A nanobody against a DUF551 domain-containing protein, worked one variant at a time

The target is a DUF551 domain-containing protein from Enterobacter hormaechei; the sequence shown may be one domain of it.

Target: AYEAGDSPVIPDGWVACVERMPSAGEQVLAYRPDAPESNDPLIKMATYVGGSAHGHGFDCYCKPTHWMPLPAAPQQEA

Starting nanobody: QVKLEESGGGSVQAGGSLRLSCAASGHISSISVMGWFRQVPGKEREGVARILTIIGLPWYADSVRDRFTISQDNAKNTVYLQMNSLKLEDTAIYYCTLWQLNDLTFRMTPPVWGQGTQVTVSS

Folding the sequences together gives this model.
Amino acid sequence: AYEAGDSPVIPDGWVACVERMPSAGEQVLAYRPDAPESNDPLIKMATYVGGSAHGHGFDCYCKPTHWMPLPAAPQQEA
Amino acid sequence: QVKLEESGGGSVQAGGSLRLSCAASGHISSISVMGWFRQVPGKEREGVARILTIIGLPWYADSVRDRFTISQDNAKNTVYLQMNSLKLEDTAIYYCTLWQLNDLTFRMTPPVWGQGTQVTVSS
Repeated sequence: AYEAGDSPVIPDGWVACVERMPSAGEQVLAYRPDAPESNDPLIKMATYVGGSAHGHGFDCYCKPTHWMPLPAAPQQEA
Repeated sequence: QVKLEESGGGSVQAGGSLRLSCAASGHISSISVMGWFRQVPGKEREGVARILTIIGLPWYADSVRDRFTISQDNAKNTVYLQMNSLKLEDTAIYYCTLWQLNDLTFRMTPPVWGQGTQVTVSS
């Protein structure tokens, strides 16, 4: 099946975590506005692993408030 | 090479208002965060407000929540910080910052900093 990243129904791309989390195992761009300026950036790729991971379910330390699907990569034909 | 130009600082009596501006020039990626830090001499910098650009999603430090408002004008690549009900402890050098996401690696670049603008609140 083709990746959901081509869907036209996600116009701004960002989703509030309080409204909907990513699917378990999904890698996304995560926005953590409380992240310090040092080695923990405000936006980073993170995987939603669910459960009690870091208290918020993502595999990153700072708590995401919003996420978006990774931008689509160029499609390759087999 | 992105440059940030800040303006709007100055002196004001406690309870007054100021509006800071920061214009970004150069290439800006489609996913970026702009914001403000402040620093009192002899102390560490602290984040004040941030905005996830394009969608305009704001964030505020607890010390300024409900008094400061961050906003954007995407047509001009400019963000604004409206500072109301200013207190003596708001006296600091205010720095505009910009973080950009690299579209190929999905890593944020190190932040770009403005020159800083002095805000002085007196009683």

Residues are numbered sequentially along each chain as shown, not by an antibody scheme. Every structure and every verdict on binding here is computed, and none has been tested at the bench.

1. The starting design is the first incumbent. Take R50L + F106L. In CDR2, R50 hydrogen-bonds through its side chain to the backbone of the target's P33 and lies against L42; in CDR3, F106 rests on the target's M45 and P71. What is the predicted binding outcome? A large reduction. The model finds no placement it can trust, so there are no new contacts to read. Leucine cannot replace arginine's polar reach, which may be part of the trouble, but the pair does not show which replacement does the damage. The incumbent stands.

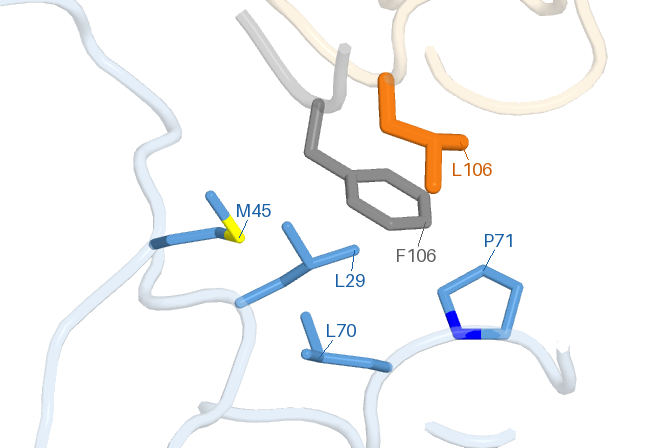
F106L laid onto the earlier design's pose, with the old side chain gray, the new one orange and the target's L29, M45, L70 and P71 blue. Here and below, any dashes link polar atoms that lie close in one sampled model; the text follows the consensus of the predictions, so the two can differ.

2. Now M108F, also in CDR3. M108 sits on the target's P41, L42 and I43, a greasy patch where a loop runs into a strand. Keep or toss, binding-wise? Toss; binding is predicted to worsen. The modelled complex loses its definition, and F108 cannot be assigned reliable contacts. Both side chains are nonpolar, so greasiness alone is not the issue; the bulkier, more rigid ring may simply fit less well than flexible methionine. M108 stays.

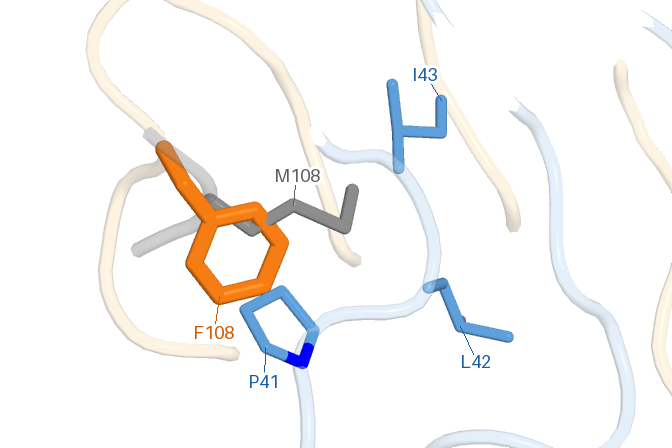
M108F beside the target's P41, L42 and I43.

3. F106Y keeps the aromatic ring that rests on the target's M45 and P71, and adds a hydroxyl. Is predicted binding better, or not? Not better; essentially unchanged. Y106 touches L29, M45, L70 and P71, and its side chain hydrogen-bonds to the backbone of P71. Elsewhere, though, the binder's R45 loses its salt bridge with the target's E37, and M108 loses L42. The likely reading is that gains and losses cancel. The incumbent keeps F106.

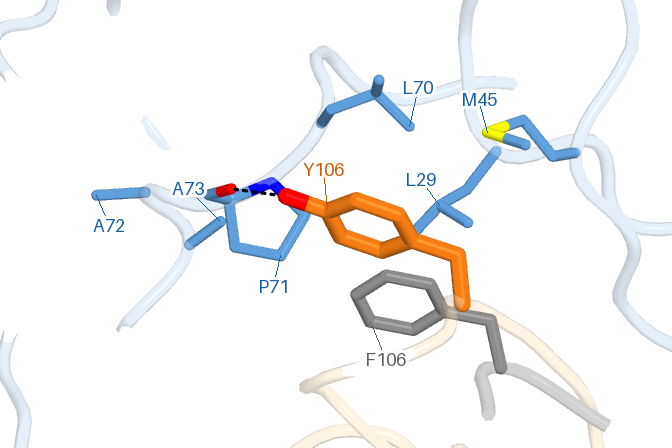
F106Y with the target's L29, M45, L70, P71, A72 and A73.

4. L57A trims a CDR2 side chain that lies against the target's Y31 and H66, both on strands. What is this likely to do to binding? Likely enhance it, by the model's estimate. A57 only grazes Y31 and H66, while the binder's I55 now reaches H66 and W59 gives up a hydrogen bond to D34. A variant that touches less yet ranks higher suggests that leucine was too bulky here, though the contacts do not prove it. L57A is carried forward.

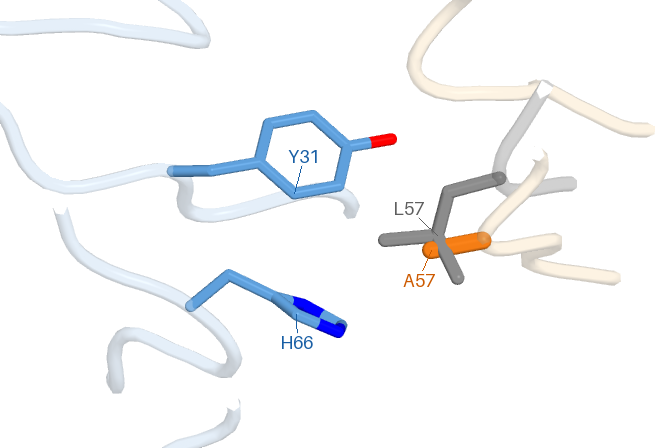
L57A beside the target's Y31 and H66.

5. R50W is tried by itself on the new incumbent. R50 still hydrogen-bonds to the backbone of the target's P33 and rests on L42. Relative to the incumbent, is the variant predicted to be a tighter or a looser binder? Looser, by a wide margin. No dependable pose emerges, so W50's contacts are unknown. Tryptophan is large and can cover a surface, but it lacks arginine's positive charge, and that loss probably matters beside a loop offering polar backbone. R50 stays.

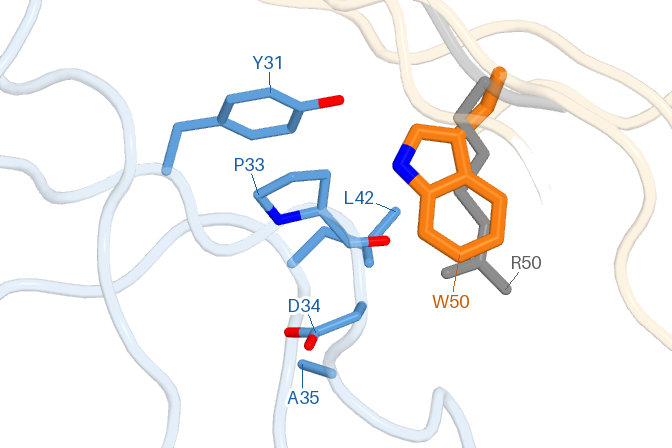
R50W laid onto the earlier design's pose, with the target's Y31, P33, D34, A35 and L42.

6. Three replacements arrive together: L52G + I54F + L101R. In CDR2, L52 covers the target's W14, Y31 and H66, and I54 touches D12; in CDR3, L101 rests on L29. Is the variant predicted to bind more strongly? No, it appears to bind much more weakly. The model cannot settle the complex. Glycine removes a whole nonpolar side chain, and arginine sets a charge beside greasy L29; either could hurt, and the trio does not separate them. All three are dropped.

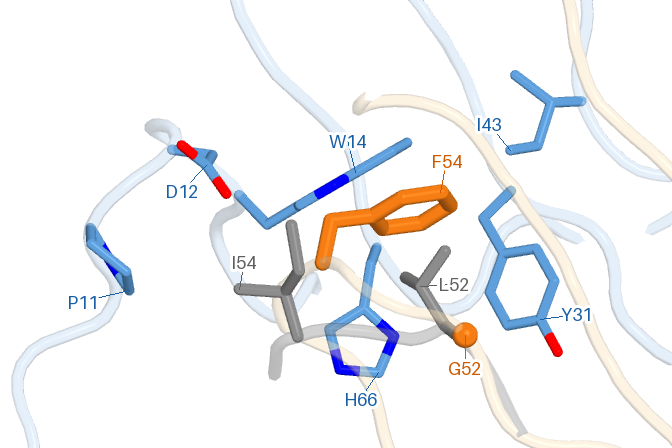
L52G and I54F laid onto the earlier design's pose, with the target's P11, D12, W14, Y31, I43 and H66.

7. L52R + W59I changes two CDR2 contacts. L52 covers the target's W14, Y31 and H66, while W59 lies against P33 and D34. What is the predicted binding outcome? A large reduction. Again the modelled interface is too uncertain to list contacts. A charged side chain in place of leucine looks poorly suited to a mostly aromatic surface, and isoleucine gives up an aromatic ring, but the blame cannot be divided. The incumbent is unchanged.

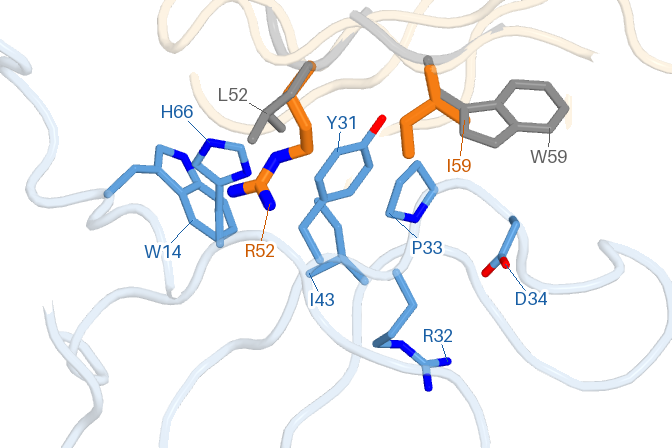
L52R and W59I laid onto the earlier design's pose, with the target's W14, Y31, R32, P33, D34, I43 and H66.

8. L52V + F106E pairs a modest trim with a drastic swap. L52 meets the target's W14, Y31 and H66; F106 meets L29, M45 and P71. Keep or toss? Toss; binding is predicted to worsen badly. No trustworthy pose remains. The likelier culprit is glutamate, whose negative charge would sit among nonpolar residues, yet the shortened side chain at 52 may contribute too. Both originals stay.

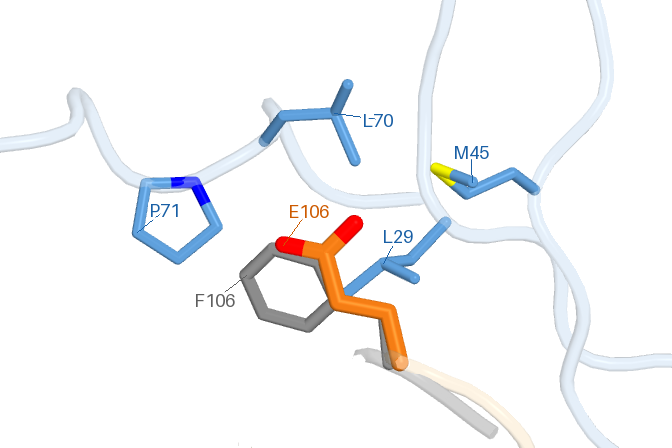
F106E laid onto the earlier design's pose, with the target's L29, M45, L70 and P71.

9. L101Y exchanges an aliphatic side chain for a larger aromatic one in CDR3, where L101 rests on the target's L29. Is predicted binding better, or not? Not better; about the same. Y101 still rests on L29, and the binder's I31 joins it there, but F106 loses its contact with P71. Both side chains can offer L29 a nonpolar surface, which probably explains the tolerance. The incumbent keeps L101.

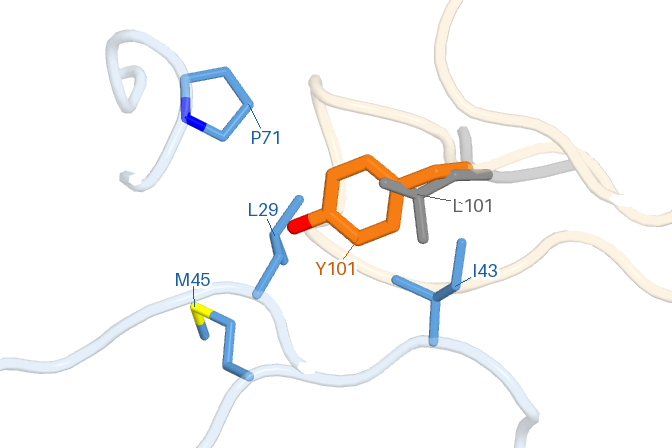
L101Y with the target's L29, I43, M45 and P71.

10. I55K + W59F alters two CDR2 positions. I55 lies against the target's W14 and H66, and W59 against P33 and D34. What is the pair likely to do to binding? Likely enhance it, the model predicts. K55 keeps W14 and H66 and adds D12, while F59 holds the same two residues as before. Lysine's positive charge near D12's negative one is a plausible source of the gain, but the pair alone cannot assign credit. Both replacements are carried forward.

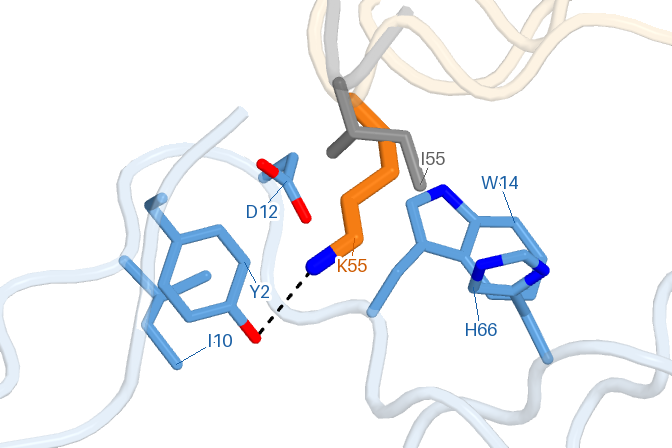
I55K with the target's Y2, I10, D12, W14 and H66.

11. F106L returns, this time without a partner. In the incumbent, F106 lies against the target's M45 and P71. Is the variant predicted to be a tighter or a looser binder? Looser, and by a lot. The model loses confidence in the complex, leaving no contacts to compare. Leucine is nonpolar too, but smaller and without a ring, so it may fill this spot less well. F106 remains.

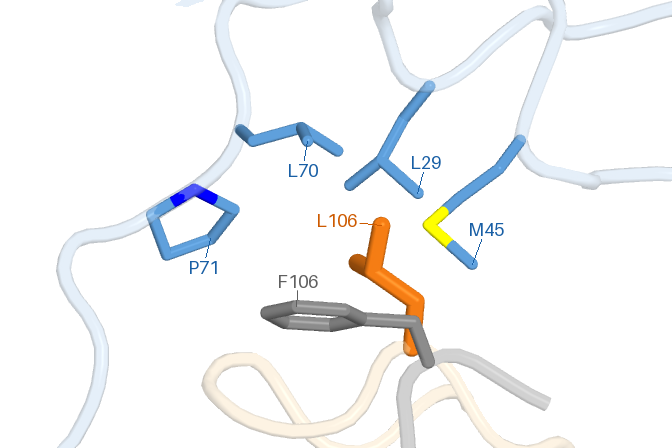
F106L laid onto the earlier design's pose, with the target's L29, M45, L70 and P71.

12. Q100E + D103L + F106L sets the same leucine beside two other CDR3 replacements. Q100 and D103 have no steady contact with the target; F106 touches M45 and P71. Is the variant predicted to bind more strongly? Yes, it appears to. L106 keeps P71 but not M45, and neither E100 nor L103 gains a steady contact. Since F106L fails alone on this same background, its companions must make the difference, perhaps by changing how the loop holds itself. The contacts do not show how, or which companion matters. All three are carried forward.

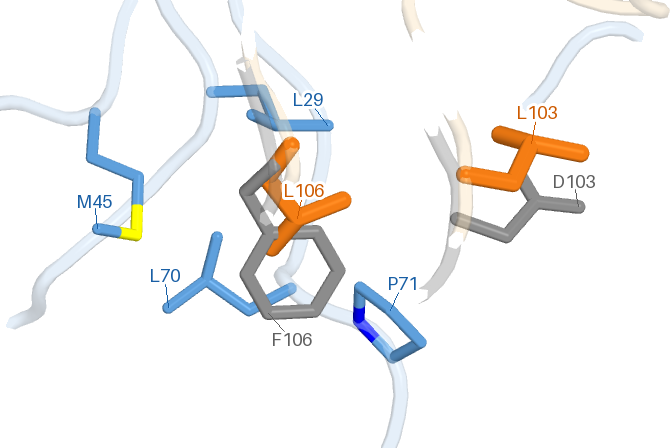
F106L and D103L with the target's L29, M45, L70 and P71.

13. I51D + F59I + L101I comes next. I51 just brushes the target's Y31, F59 lies against P33 and D34, and L101 rests on L29. What is the predicted binding outcome? A large reduction. The complex can no longer be placed with confidence. Aspartate brings a charge to a nonpolar position and isoleucine removes the ring at 59, so there are at least two suspects and no way to choose. The incumbent stands.

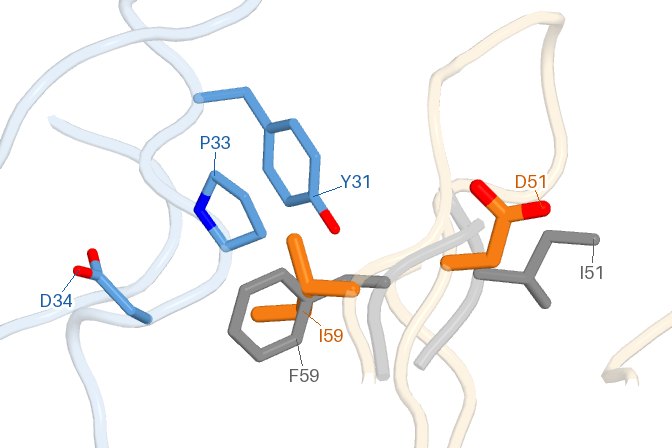
F59I and I51D laid onto the earlier design's pose, with the target's Y31, P33 and D34.

14. V33I + R50W + F59R spans CDR1 and CDR2. V33 touches the target's Y31 and L42. R50 now hydrogen-bonds to the backbone of P33, lies against P36 and forms a salt bridge with E37. F59 covers P33 and D34. Keep or toss? Toss; predicted binding is far worse. The binder takes up a different pose, with I33 on P71, W50 on A73 and R59 finding no steady partner. Losing R50's charge, and with it the salt bridge, is a likely factor, in line with R50W failing alone. None is kept.

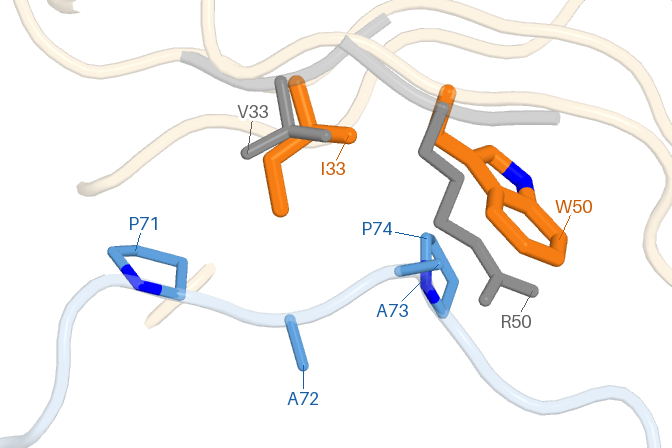
R50W and V33I with the target's P71, A72, A73 and P74, the old binder laid onto the new pose.

15. A57H puts a ring where the small A57 only skims the target's Y31 and H66. Is predicted binding better, or not? Not; it is worse. H57 does gain a firmer contact with H66, so more touching does not mean a higher ranking. Leucine also ranked below alanine here, and the shared feature is size: this spot probably has little room. A57 stays.

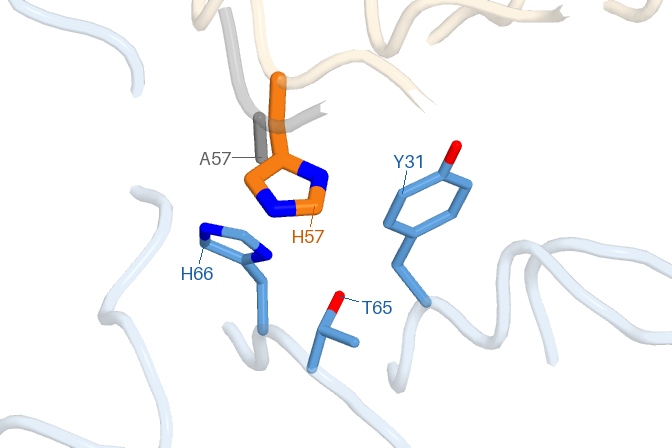
A57H with the target's Y31, T65 and H66.

16. V33I + G56S + F59W replaces V33, which touches the target's Y31 and L42; G56, which has no steady contact; and F59, which lies against P33 and D34. What is this likely to do to binding? Likely diminish it greatly, on the model's reckoning. The pose shifts: I33 meets L29, S56 meets M45, and W59 merely skims Q27. R50 loses its salt bridge with E37, and L52 loses H66. That lost charge pairing may be part of the cost, but no single replacement can be blamed. The incumbent holds.

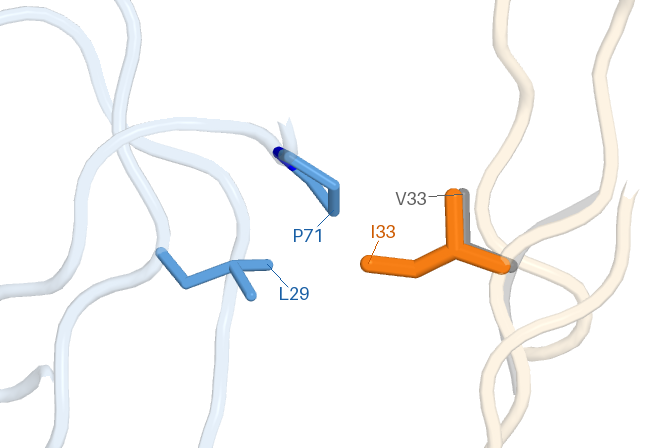
V33I with the target's L29 and P71, the old binder laid onto the new pose.

17. K55I restores the starting residue at one position only. K55 touches the target's D12, W14 and H66. Is the variant predicted to be a tighter or a looser binder than the incumbent? Looser. I55 keeps W14 and H66 but loses D12. With nothing else changed, this isolates the value of lysine, most simply explained by its positive charge beside acidic D12. K55 stays.

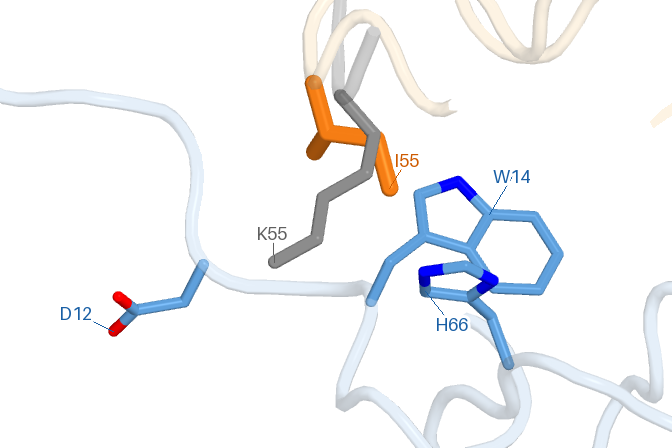
K55I with the target's D12, W14 and H66.

The overall best is therefore the incumbent set by Q100E + D103L + F106L, which also carries L57A, I55K and W59F. It is predicted to bind far more strongly than the starting design.

Final nanobody: QVKLEESGGGSVQAGGSLRLSCAASGHISSISVMGWFRQVPGKEREGVARILTIKGAPFYADSVRDRFTISQDNAKNTVYLQMNSLKLEDTAIYYCTLWELNLLTLRMTPPVWGQGTQVTVSS

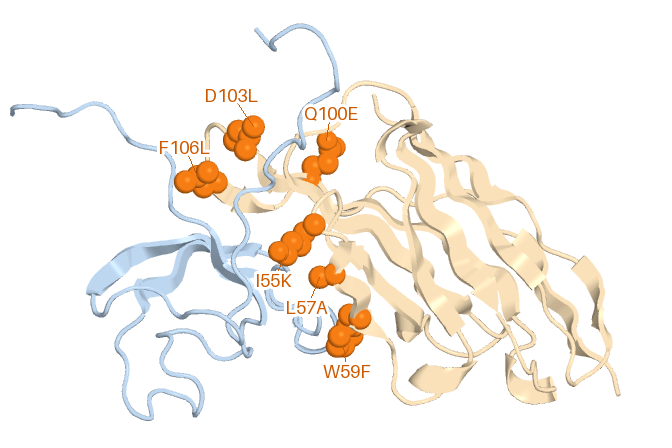
The whole final complex, target pale blue and binder pale orange, with the side chains that differ from the start as orange spheres.

What does this target want from a binder? At 50, the predictions favor arginine, which serves the backbone of P33 and, in the final design, E37; tryptophan fails there even alone. At 55, they favor a positive charge that reaches D12 while still covering W14 and H66. At 57, they favor a small side chain, since both leucine and histidine rank below alanine.

The nonpolar contacts need shape as well as greasiness. Methionine at 108 is preferred to phenylalanine against P41, L42 and I43. At 101, leucine and tyrosine serve L29 about equally. At 106, phenylalanine and tyrosine are level, while leucine works only alongside Q100E + D103L.

Other lessons are looser, because the replacements came in groups. Leucine at 52 looks worth keeping over W14, Y31 and H66: glycine, arginine and valine all appear in failing variants. An aromatic residue at 59 seems to suit P33 and D34, though whether phenylalanine truly beats tryptophan is unsettled. Valine at 33 is the safer choice, as isoleucine appears only in variants whose pose moves. What to avoid, on these predictions, is giving up the charge at 50 or 55, crowding 57, and, more tentatively, placing charge at 52, 101 or 106.